Interviewer: A glycine sits in a loop of our target, an HNH nuclease domain-containing protein from Stenotrophomonas, with no side chain to shield its backbone from the nanobody.

The target sequence is: MHDGRRSRKTGCADFCHFDTRKKCEAAVLRHELTVLHLVPEELGGSNETQNKIFVPLWVAEQKRRIDLVTVLPMMRAGKLSRYEAIPVFRGSSFVPAEIAIHAQDPAGFSTTIDIW

The starting nanobody is: QVQLVETGGGLVQPGGSLRLSCTASGFTFSDHYMRWVRQAPGKGLEWLSGITQSGNVKYYADSVKGRFTISRDNAKNTLYLQMNSLQPDDTAVYFCAAADTRYEGGRYRVNSDGYWGQGTQVTVSS

Computed backbone of the complex, before any changes:
């Protein structure tokens, strides 16, 4: 969190104007947003629309580090067997305000990516 | 009524090759990420390889990379593992497994303990 940034969870921040799919798709073409799999393909996530969200590029980078560096090795070692990703949306925006990540059984891992 | 049946195991000499097959029924095979896992005598489960639903992306454990090849034929509901350069340390029961992936209540979930086969024995011995 850098000095030039206000509270991530108050008011209508940087992403409230992304209230249609077309606006998000245009932002992807401008490299302002990207499409991210909620469940990564490495864990068996599909290309279905329900598994795809629009996020800023830095969110996608952070989510993939969490998934591929922390979660995936533990799942492959049998230390985690369940995974879920929960986007939390604000207002009518198609960009989630946060993504909660939970993995468990028998170990446990939980984290949240705060977006806006 | 879900079933995964592994075949192709057996006894092979060191350096030999085997091709494992896993035939699926009772579910839509092409909707599932598939993987191979093995369990050596007295050891825990070891993930070996995974393959995406379309078959376009494949993943391997370092211990088998370059020696094992995963593939799938969605028209035949069959998963394959080609195993080359087999060594005694590859002796194990080999399982195929399908991840259970679903979207429920605004969340997308994976259960890697989804569907499992009964396993097929591979023994590498002189």
């Amino acid at each position: 969190m850098h000095d030039g940034r206000r509270s991530r969870k108050t008011g209508c921040a940087d992403f409230c104007h992304f209230d249609t799919r077309k606006k998000c798709e245009a932002a992807v073409l401008r490299h302002e947003l990207t499409v991210l799999h909620l469940v990564p393909e490495e864990l068996g996530g599909s290309n279905e629309t329900q598994n795809k969200i629009f996020v800023p590029l830095w969110v996608a980078e952070q989510k993939r580090r969490i998934d591929l560096v922390t979660v995936l090795p533990m799942m492959r070692a049998g230390k985690l067997s369940r995974y879920e990703a929960i986007p939390v949306f604000r207002g009518s925006s198609f960009v989630p305000a946060e993504i909660a990540i939970h993995a468990q059984d028998p170990a446990g891992f939980s984290t949240t990516i705060d977006i806006w | 009524q879900v079933q995964l049946v592994e075949t192709g195991g057996g006894l092979v000499q060191p350096g030999g090759s085997l091709r494992l097959s896993c035939t699926a029924s009772g579910f839509t095979f092409s909707d599932h990420y598939m993987r191979w896992v093995r369990q050596a005598p007295g050891k825990g489960l070891e993930w070996l390889s995974g393959i995406t639903q379309s078959g376009n992306v494949k993943y391997y454990a370092d211990s088998v990379k370059g020696r094992f090849t995963i593939s799938r034929d969605n028209a035949k509901n069959t998963l394959y593992l080609q195993m080359n350069s087999l060594q005694p340390d590859d002796t194990a029961v080999y399982f195929c497994a399908a991840a259970d992936t679903r979207y429920e209540g605004g969340r997308y979930r994976v259960n890697s303990d989804g569907y499992w086969g009964q396993g097929t024995q591979v023994t590498v011995s002189s």

How do they meet?

Designer: Every structure and effect here comes from a computed prediction of the interface, not from measurement. Numbering runs sequentially along each chain, without an antibody scheme. The binder's CDR3 loop pairs backbone to backbone with the target strand from Ser81 to Ala85, while CDR1 and CDR2 meet the target loop around that glycine, Gly44. Each step is compared with the best design so far, the reference.

Interviewer: The first step changes the binder's asparagine 56 to serine, tyrosine 103 to phenylalanine and serine 112 to leucine. What happens?

Designer: Asn56 in CDR2 has no steady partner. In CDR3, Tyr103 rests against target Gln50, and Ser112 hydrogen-bonds to the backbone of target Ser81. The combination is computed to be strongly favorable and becomes the reference. Leu112 keeps the backbone pairing and reaches target Met75, Phe103 stays on Gln50, and Ser56 grazes target Glu41. The binder's Trp47 also gains Met75, and its Tyr59 moves from target Glu42 to Arg76. Burying the nonpolar methionine plausibly helps, though no single change can take the credit.

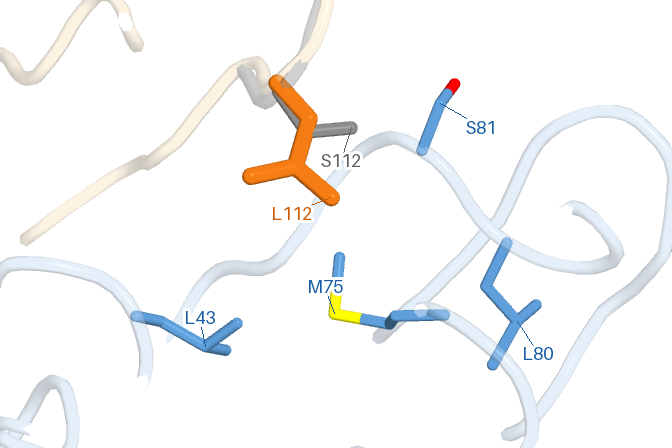
Serine 112 to leucine near target Met75 and Ser81, with the old side chain gray, the new one orange and target residues blue. These views use one predicted model apiece and draw its polar contacts as dashes; the description keeps to bonds found in a majority of the models.

Interviewer: What about phenylalanine 103 to serine with valine 110 to phenylalanine?

Designer: Phe103 touches target Gln50, while Val110 in CDR3 sits against target Val39 and pairs with the backbone of Tyr83. This is computed to be strongly unfavorable. Those contacts survive, and Phe110 adds target Leu43 and Met75. The ring may crowd that space, or the small serine may cover Gln50 poorly.

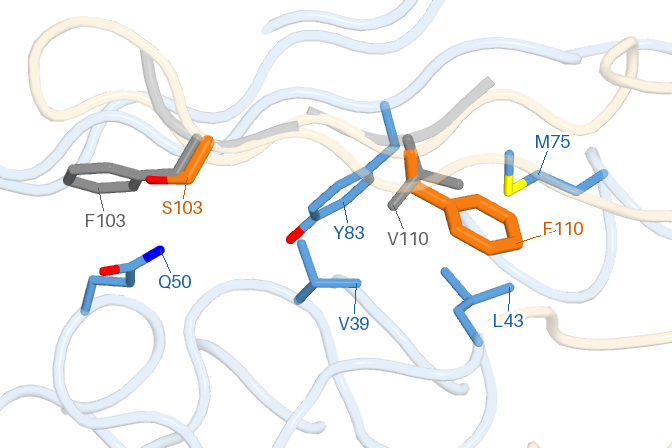
Valine 110 to phenylalanine and phenylalanine 103 to serine, with target Val39, Leu43, Gln50 and Met75.

Interviewer: And valine 110 to proline?

Designer: The valine's backbone hydrogen-bonds with target Tyr83. Replacing it is computed to be strongly unfavorable, and no reliable arrangement of the complex emerges. Proline lacks an amide hydrogen and constrains the backbone, so it probably disrupts the strand pairing.

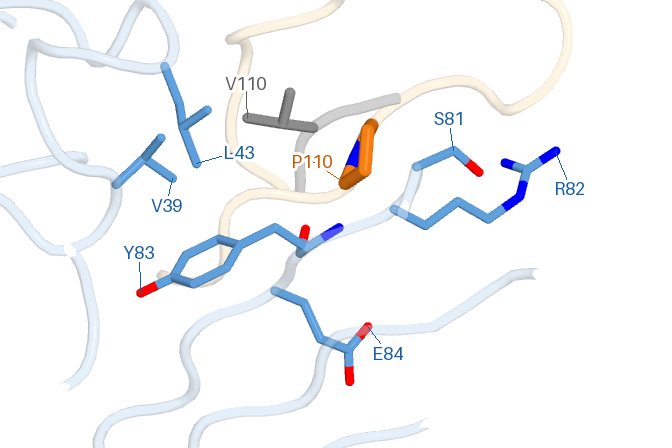
Valine 110 to proline, overlaid on the reference pose beside target Val39 and Tyr83.

Interviewer: How do tyrosine 108 to glutamine and arginine 109 to tyrosine fare?

Designer: Both lie in CDR3. Tyr108 contacts target Val39 and Asn51, hydrogen-bonds to Ser46 and pairs with the Ala85 backbone. Arg109 forms a salt bridge with target Glu84. The pair is computed to be strongly unfavorable. Both new residues keep their neighbors, but the hydrogen bonds and salt bridge vanish, as do the Trp47 and Tyr59 contacts gained earlier. Losing a ring that links the target's loop and strand is a likely cost.

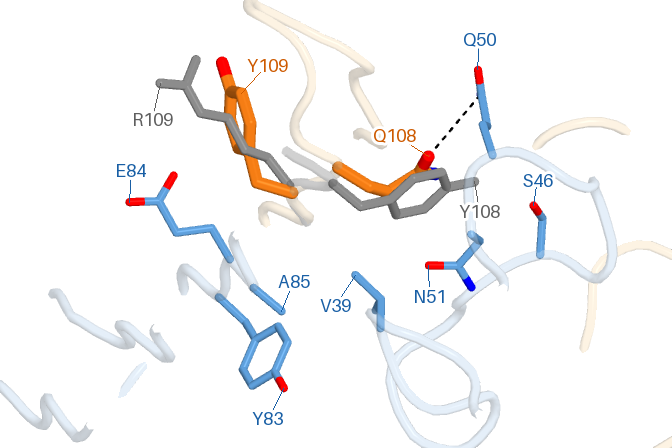
Tyrosine 108 to glutamine and arginine 109 to tyrosine, with target Val39, Ser46, Glu84 and Ala85.

Interviewer: Take serine 56 to lysine, tyrosine 108 to isoleucine and asparagine 111 to tryptophan.

Designer: Ser56 brushes target Glu41, Tyr108 bonds to target Ser46, and Asn111 in CDR3 lies against target Arg82. The result is computed to be unfavorable. Ile108 keeps the backbone pairing and adds target Leu38, but cannot bond to Ser46, which may explain the loss. Lys56 finds no steady partner, Trp111 stays on Arg82, and a new salt bridge from binder Asp113 to Arg82 does not compensate.

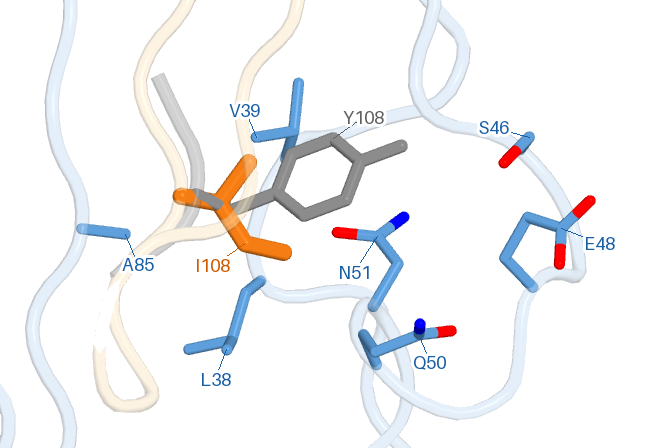
Tyrosine 108 to isoleucine among target Leu38, Val39, Ser46 and Asn51.

Interviewer: What comes of tyrosine 59 to tryptophan with phenylalanine 103 to leucine?

Designer: Tyr59 in CDR2 leans on target Arg76, and Phe103 on target Gln50. This step is computed to be neutral, so the reference stands. Both replacements keep their partners, suggesting some freedom in shape.

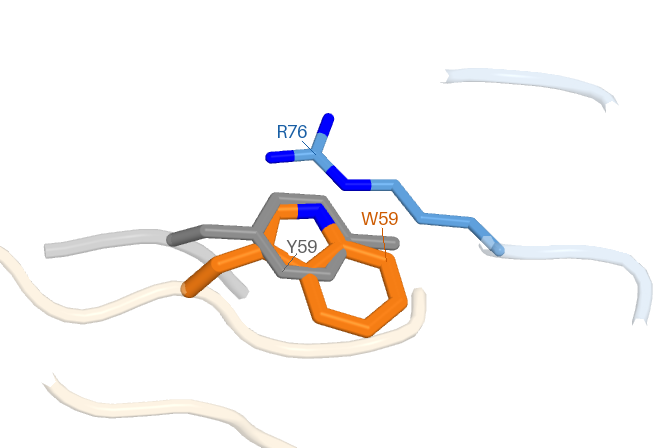
Tyrosine 59 to tryptophan beside target Arg76.

Interviewer: And tyrosine 59 to tryptophan alone?

Designer: Starting from the same contact with target Arg76, it too is computed to be neutral and is not kept. Either ring can lie against the arginine. By inference, leucine at binder position 103 also makes little difference.

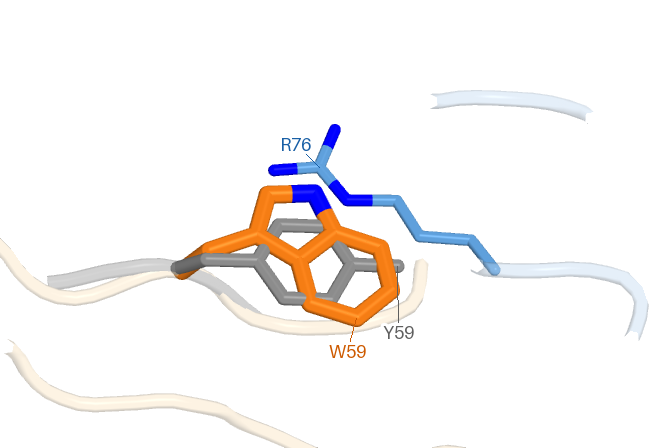
The single change of tyrosine 59 to tryptophan, with target Arg76.

Interviewer: What does valine 110 to leucine do?

Designer: Valine's side chain meets target Val39. The longer one is computed to be unfavorable. Leu110 additionally touches target Leu43 and Tyr83, but binder Trp47 and Tyr59 lose target Met75 and Arg76, respectively. Extra bulk may shift the binder, and valine's branching close to the backbone generally suits a strand.

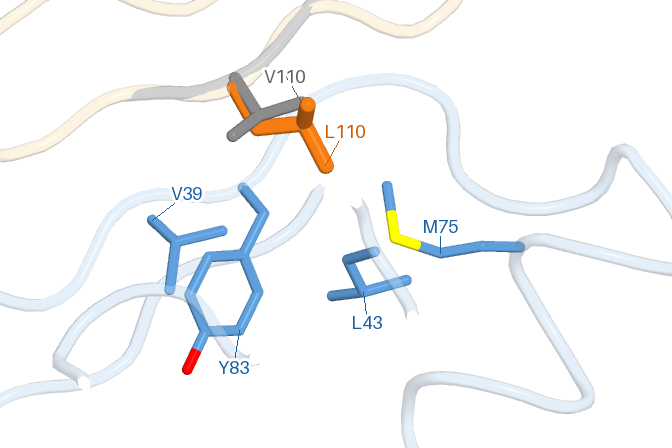
Valine 110 to leucine among target Val39, Leu43, Met75 and Tyr83.

Interviewer: How about threonine 52 to serine?

Designer: Thr52 in CDR2 presses against target Glu41. The change is computed to be favorable, and Ser52 joins the reference. Serine only skims Glu41, while binder Val57 now settles against target Glu41 and Glu42. Removing a methyl group seems to let the loops fit more closely.

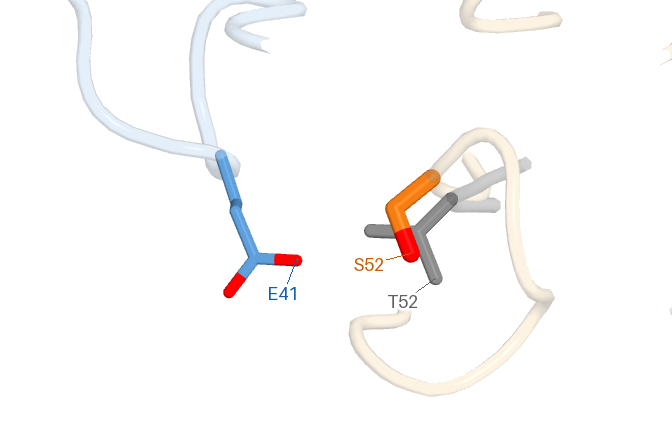
Threonine 52 to serine beside target Glu41.

Interviewer: Consider aspartate 31 to lysine, serine 52 to tyrosine and tyrosine 59 to glutamine.

Designer: Asp31 in CDR1 lies near the similarly charged target Glu48, Ser52 skims target Glu41, and Tyr59 meets target Arg76. Together the changes are computed to be strongly unfavorable. The binder cannot be placed confidently, so contacts offer no explanation. Crowding at position 52 would fit the preference for serine over threonine, but that is conjecture.

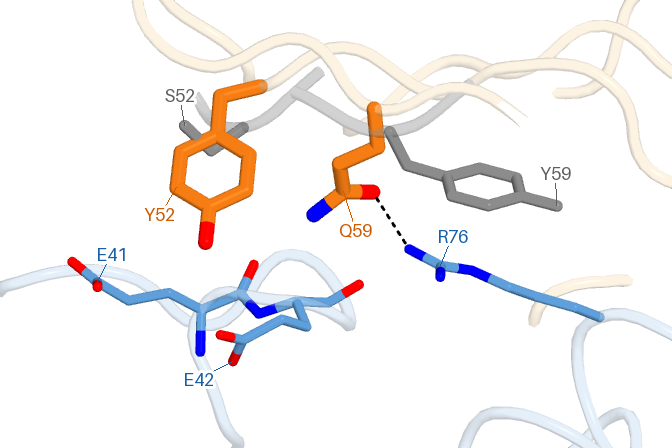
Serine 52 to tyrosine and tyrosine 59 to glutamine, with target Glu41, Glu42 and Arg76.

Interviewer: What about arginine 109 to tyrosine by itself?

Designer: Arg109 has that salt bridge to target Glu84. The swap is computed to be neutral, and arginine stays. Tyr109 still lies along Glu84, so the charge pairing appears dispensable. That points to glutamine at 108 as the likelier problem in the earlier pair.

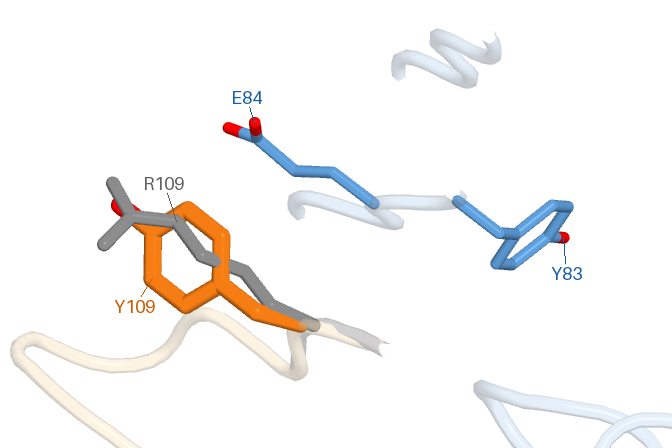
Arginine 109 to tyrosine beside target Tyr83 and Glu84.

Interviewer: And serine 56 to histidine with threonine 101 to asparagine?

Designer: Ser56 has only glancing contact with target Glu41, as Thr101 in CDR3 has with target Gly44. This pair is computed to be favorable, and both enter the reference. His56 has no steady partner, whereas Asn101 hydrogen-bonds to the Gly44 backbone. An amide reaching the exposed glycine is a plausible reason, though the two changes are not separated.

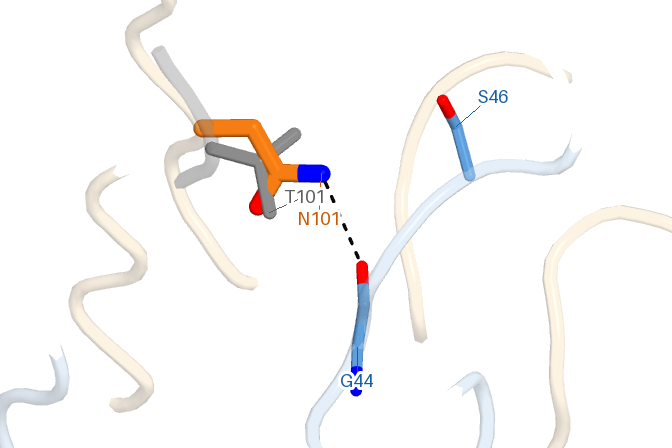
Threonine 101 to asparagine near target Gly44 and Ser46.

Interviewer: What follows from tyrosine 33 to histidine, arginine 107 to isoleucine and arginine 109 to lysine?

Designer: Tyr33 in CDR1 covers target Gly44. Arg107 in CDR3 touches target Ile86 and forms a salt bridge with Glu84, which binder Arg109 also contacts. The set is computed to be strongly unfavorable. All three replacements keep their neighbors, but the salt bridge is gone. Since position 109 tolerates tyrosine, that lost bridge or the smaller ring at 33 is the likelier cause.

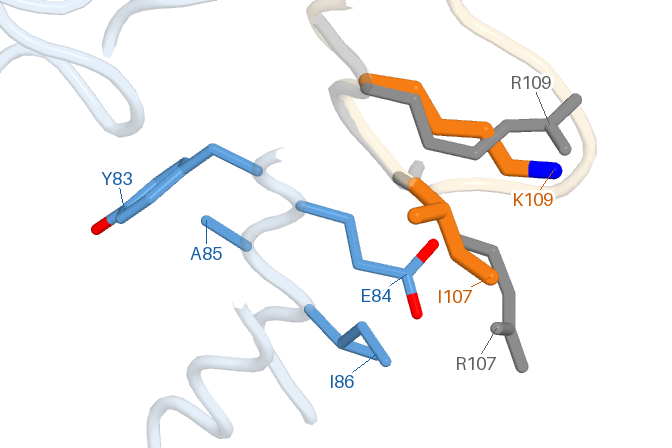
Arginine 107 to isoleucine and arginine 109 to lysine, with target Glu84 and Ile86.

Interviewer: Take glutamine 53 to proline, arginine 107 to tryptophan and valine 110 to glutamine.

Designer: Gln53 in CDR2 bonds to the backbone of target Gly44, Arg107 pairs with target Glu84, and Val110 meets target Val39. These are computed to be strongly unfavorable, leaving the binder's placement uncertain. Each could remove something useful: a hydrogen-bonding amide, a positive charge and a compact nonpolar group.

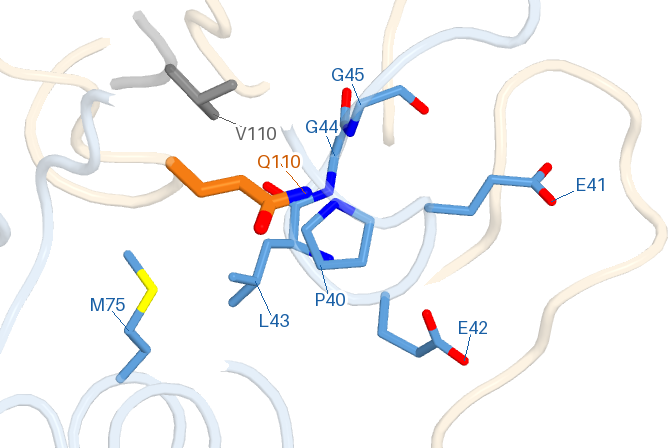
Valine 110 to glutamine, overlaid on the reference pose near target Leu43 and Met75.

Interviewer: How do glutamine 53 to arginine, tyrosine 108 to phenylalanine and arginine 109 to tyrosine compare?

Designer: Gln53 bonds to target Gly44, Tyr108 to both side chain and backbone of target Ser46, and Arg109 touches target Glu84. The outcome is computed to be strongly unfavorable. Tyr109 keeps its contact, but Phe108 lacks the hydroxyl for Ser46, Arg53 merely rests against that serine, and binder Asn101 switches its bond to target Leu43. Undoing the hydrogen bonds to Gly44 and Ser46 probably matters most.

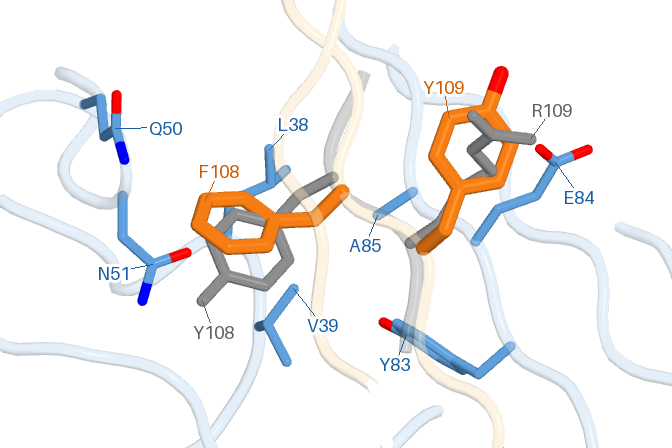
Tyrosine 108 to phenylalanine and arginine 109 to tyrosine, with target Val39, Asn51, Glu84 and Ala85.

Interviewer: What about asparagine 101 to serine with asparagine 111 to aspartate?

Designer: Asn101 bonds to target Gly44, and Asn111 touches target Arg82. The net effect is computed to be neutral, so neither is kept. Ser101 loses the hydrogen bond while Asp111 gains a salt bridge to Arg82. These may cancel, or both may be minor.

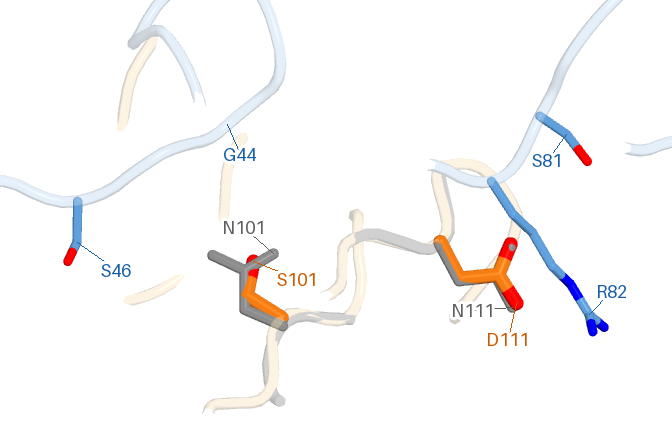
Asparagine 111 to aspartate and asparagine 101 to serine, with target Gly44 and Arg82.

Interviewer: And tyrosine 33 to lysine with glutamine 53 to histidine?

Designer: Both original residues engage target Gly44. Changing them is computed to be strongly unfavorable. Lys33 stays on the glycine and bonds to the backbone of target Glu42, while His53 moves to target Glu41 and Ser46. Binder Trp47 loses target Met75 and Arg76, and binder Tyr108 loses its bond to the Ser46 backbone. Despite new hydrogen bonds to Glu41, the binder seems to tilt away from the target's helix.

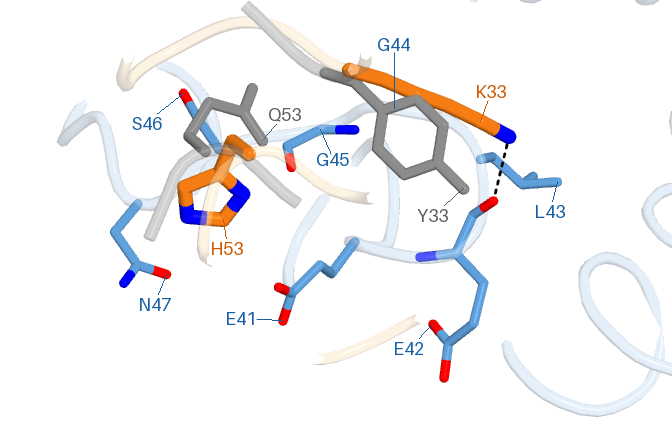
Glutamine 53 to histidine and tyrosine 33 to lysine along the target loop from Glu41 to Asn47.

Interviewer: Which design ranks best overall?

Designer: The one carrying Ser52, His56, Asn101, Phe103 and Leu112, which together are computed to be strongly favorable against the start, with a confidently predicted interface.

Its sequence is: QVQLVETGGGLVQPGGSLRLSCTASGFTFSDHYMRWVRQAPGKGLEWLSGISQSGHVKYYADSVKGRFTISRDNAKNTLYLQMNSLQPDDTAVYFCAAADNRFEGGRYRVNLDGYWGQGTQVTVSS

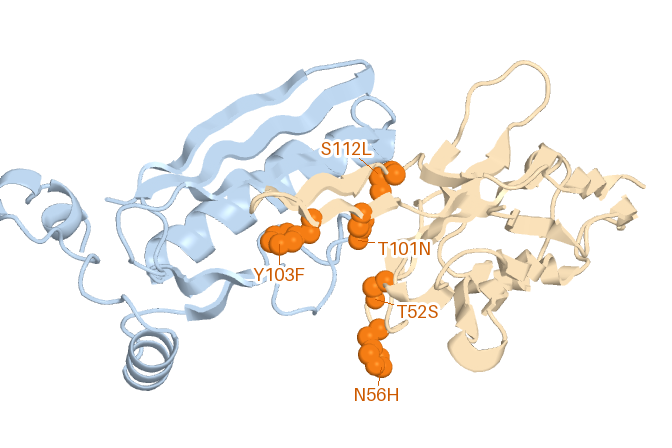
The whole final complex, with the target pale blue, the binder pale orange and side chains that differ from the start as orange spheres.

Interviewer: So what does this target want from a binder?

Designer: The predictions favor a CDR3 paired with the target strand through positions 108, 110 and 112. That means tyrosine at 108, whose hydroxyl reaches target Ser46, compact valine at 110, and probably leucine at 112, joining framework Trp47 on target Met75. They favor a small residue at 52 and, on evidence from combined changes, Tyr33, Gln53 and Asn101 around target Gly44, with Arg107 facing target Glu84. Binder positions 59, 103 and 109 accept some other large side chains.

They disfavor proline or extra bulk at 110, and combinations that replace Tyr108, Tyr33 or Gln53. Added contacts in one place are predicted to be a poor trade when they loosen the binder's hold on the target's glycine loop or its helix at Met75 and Arg76.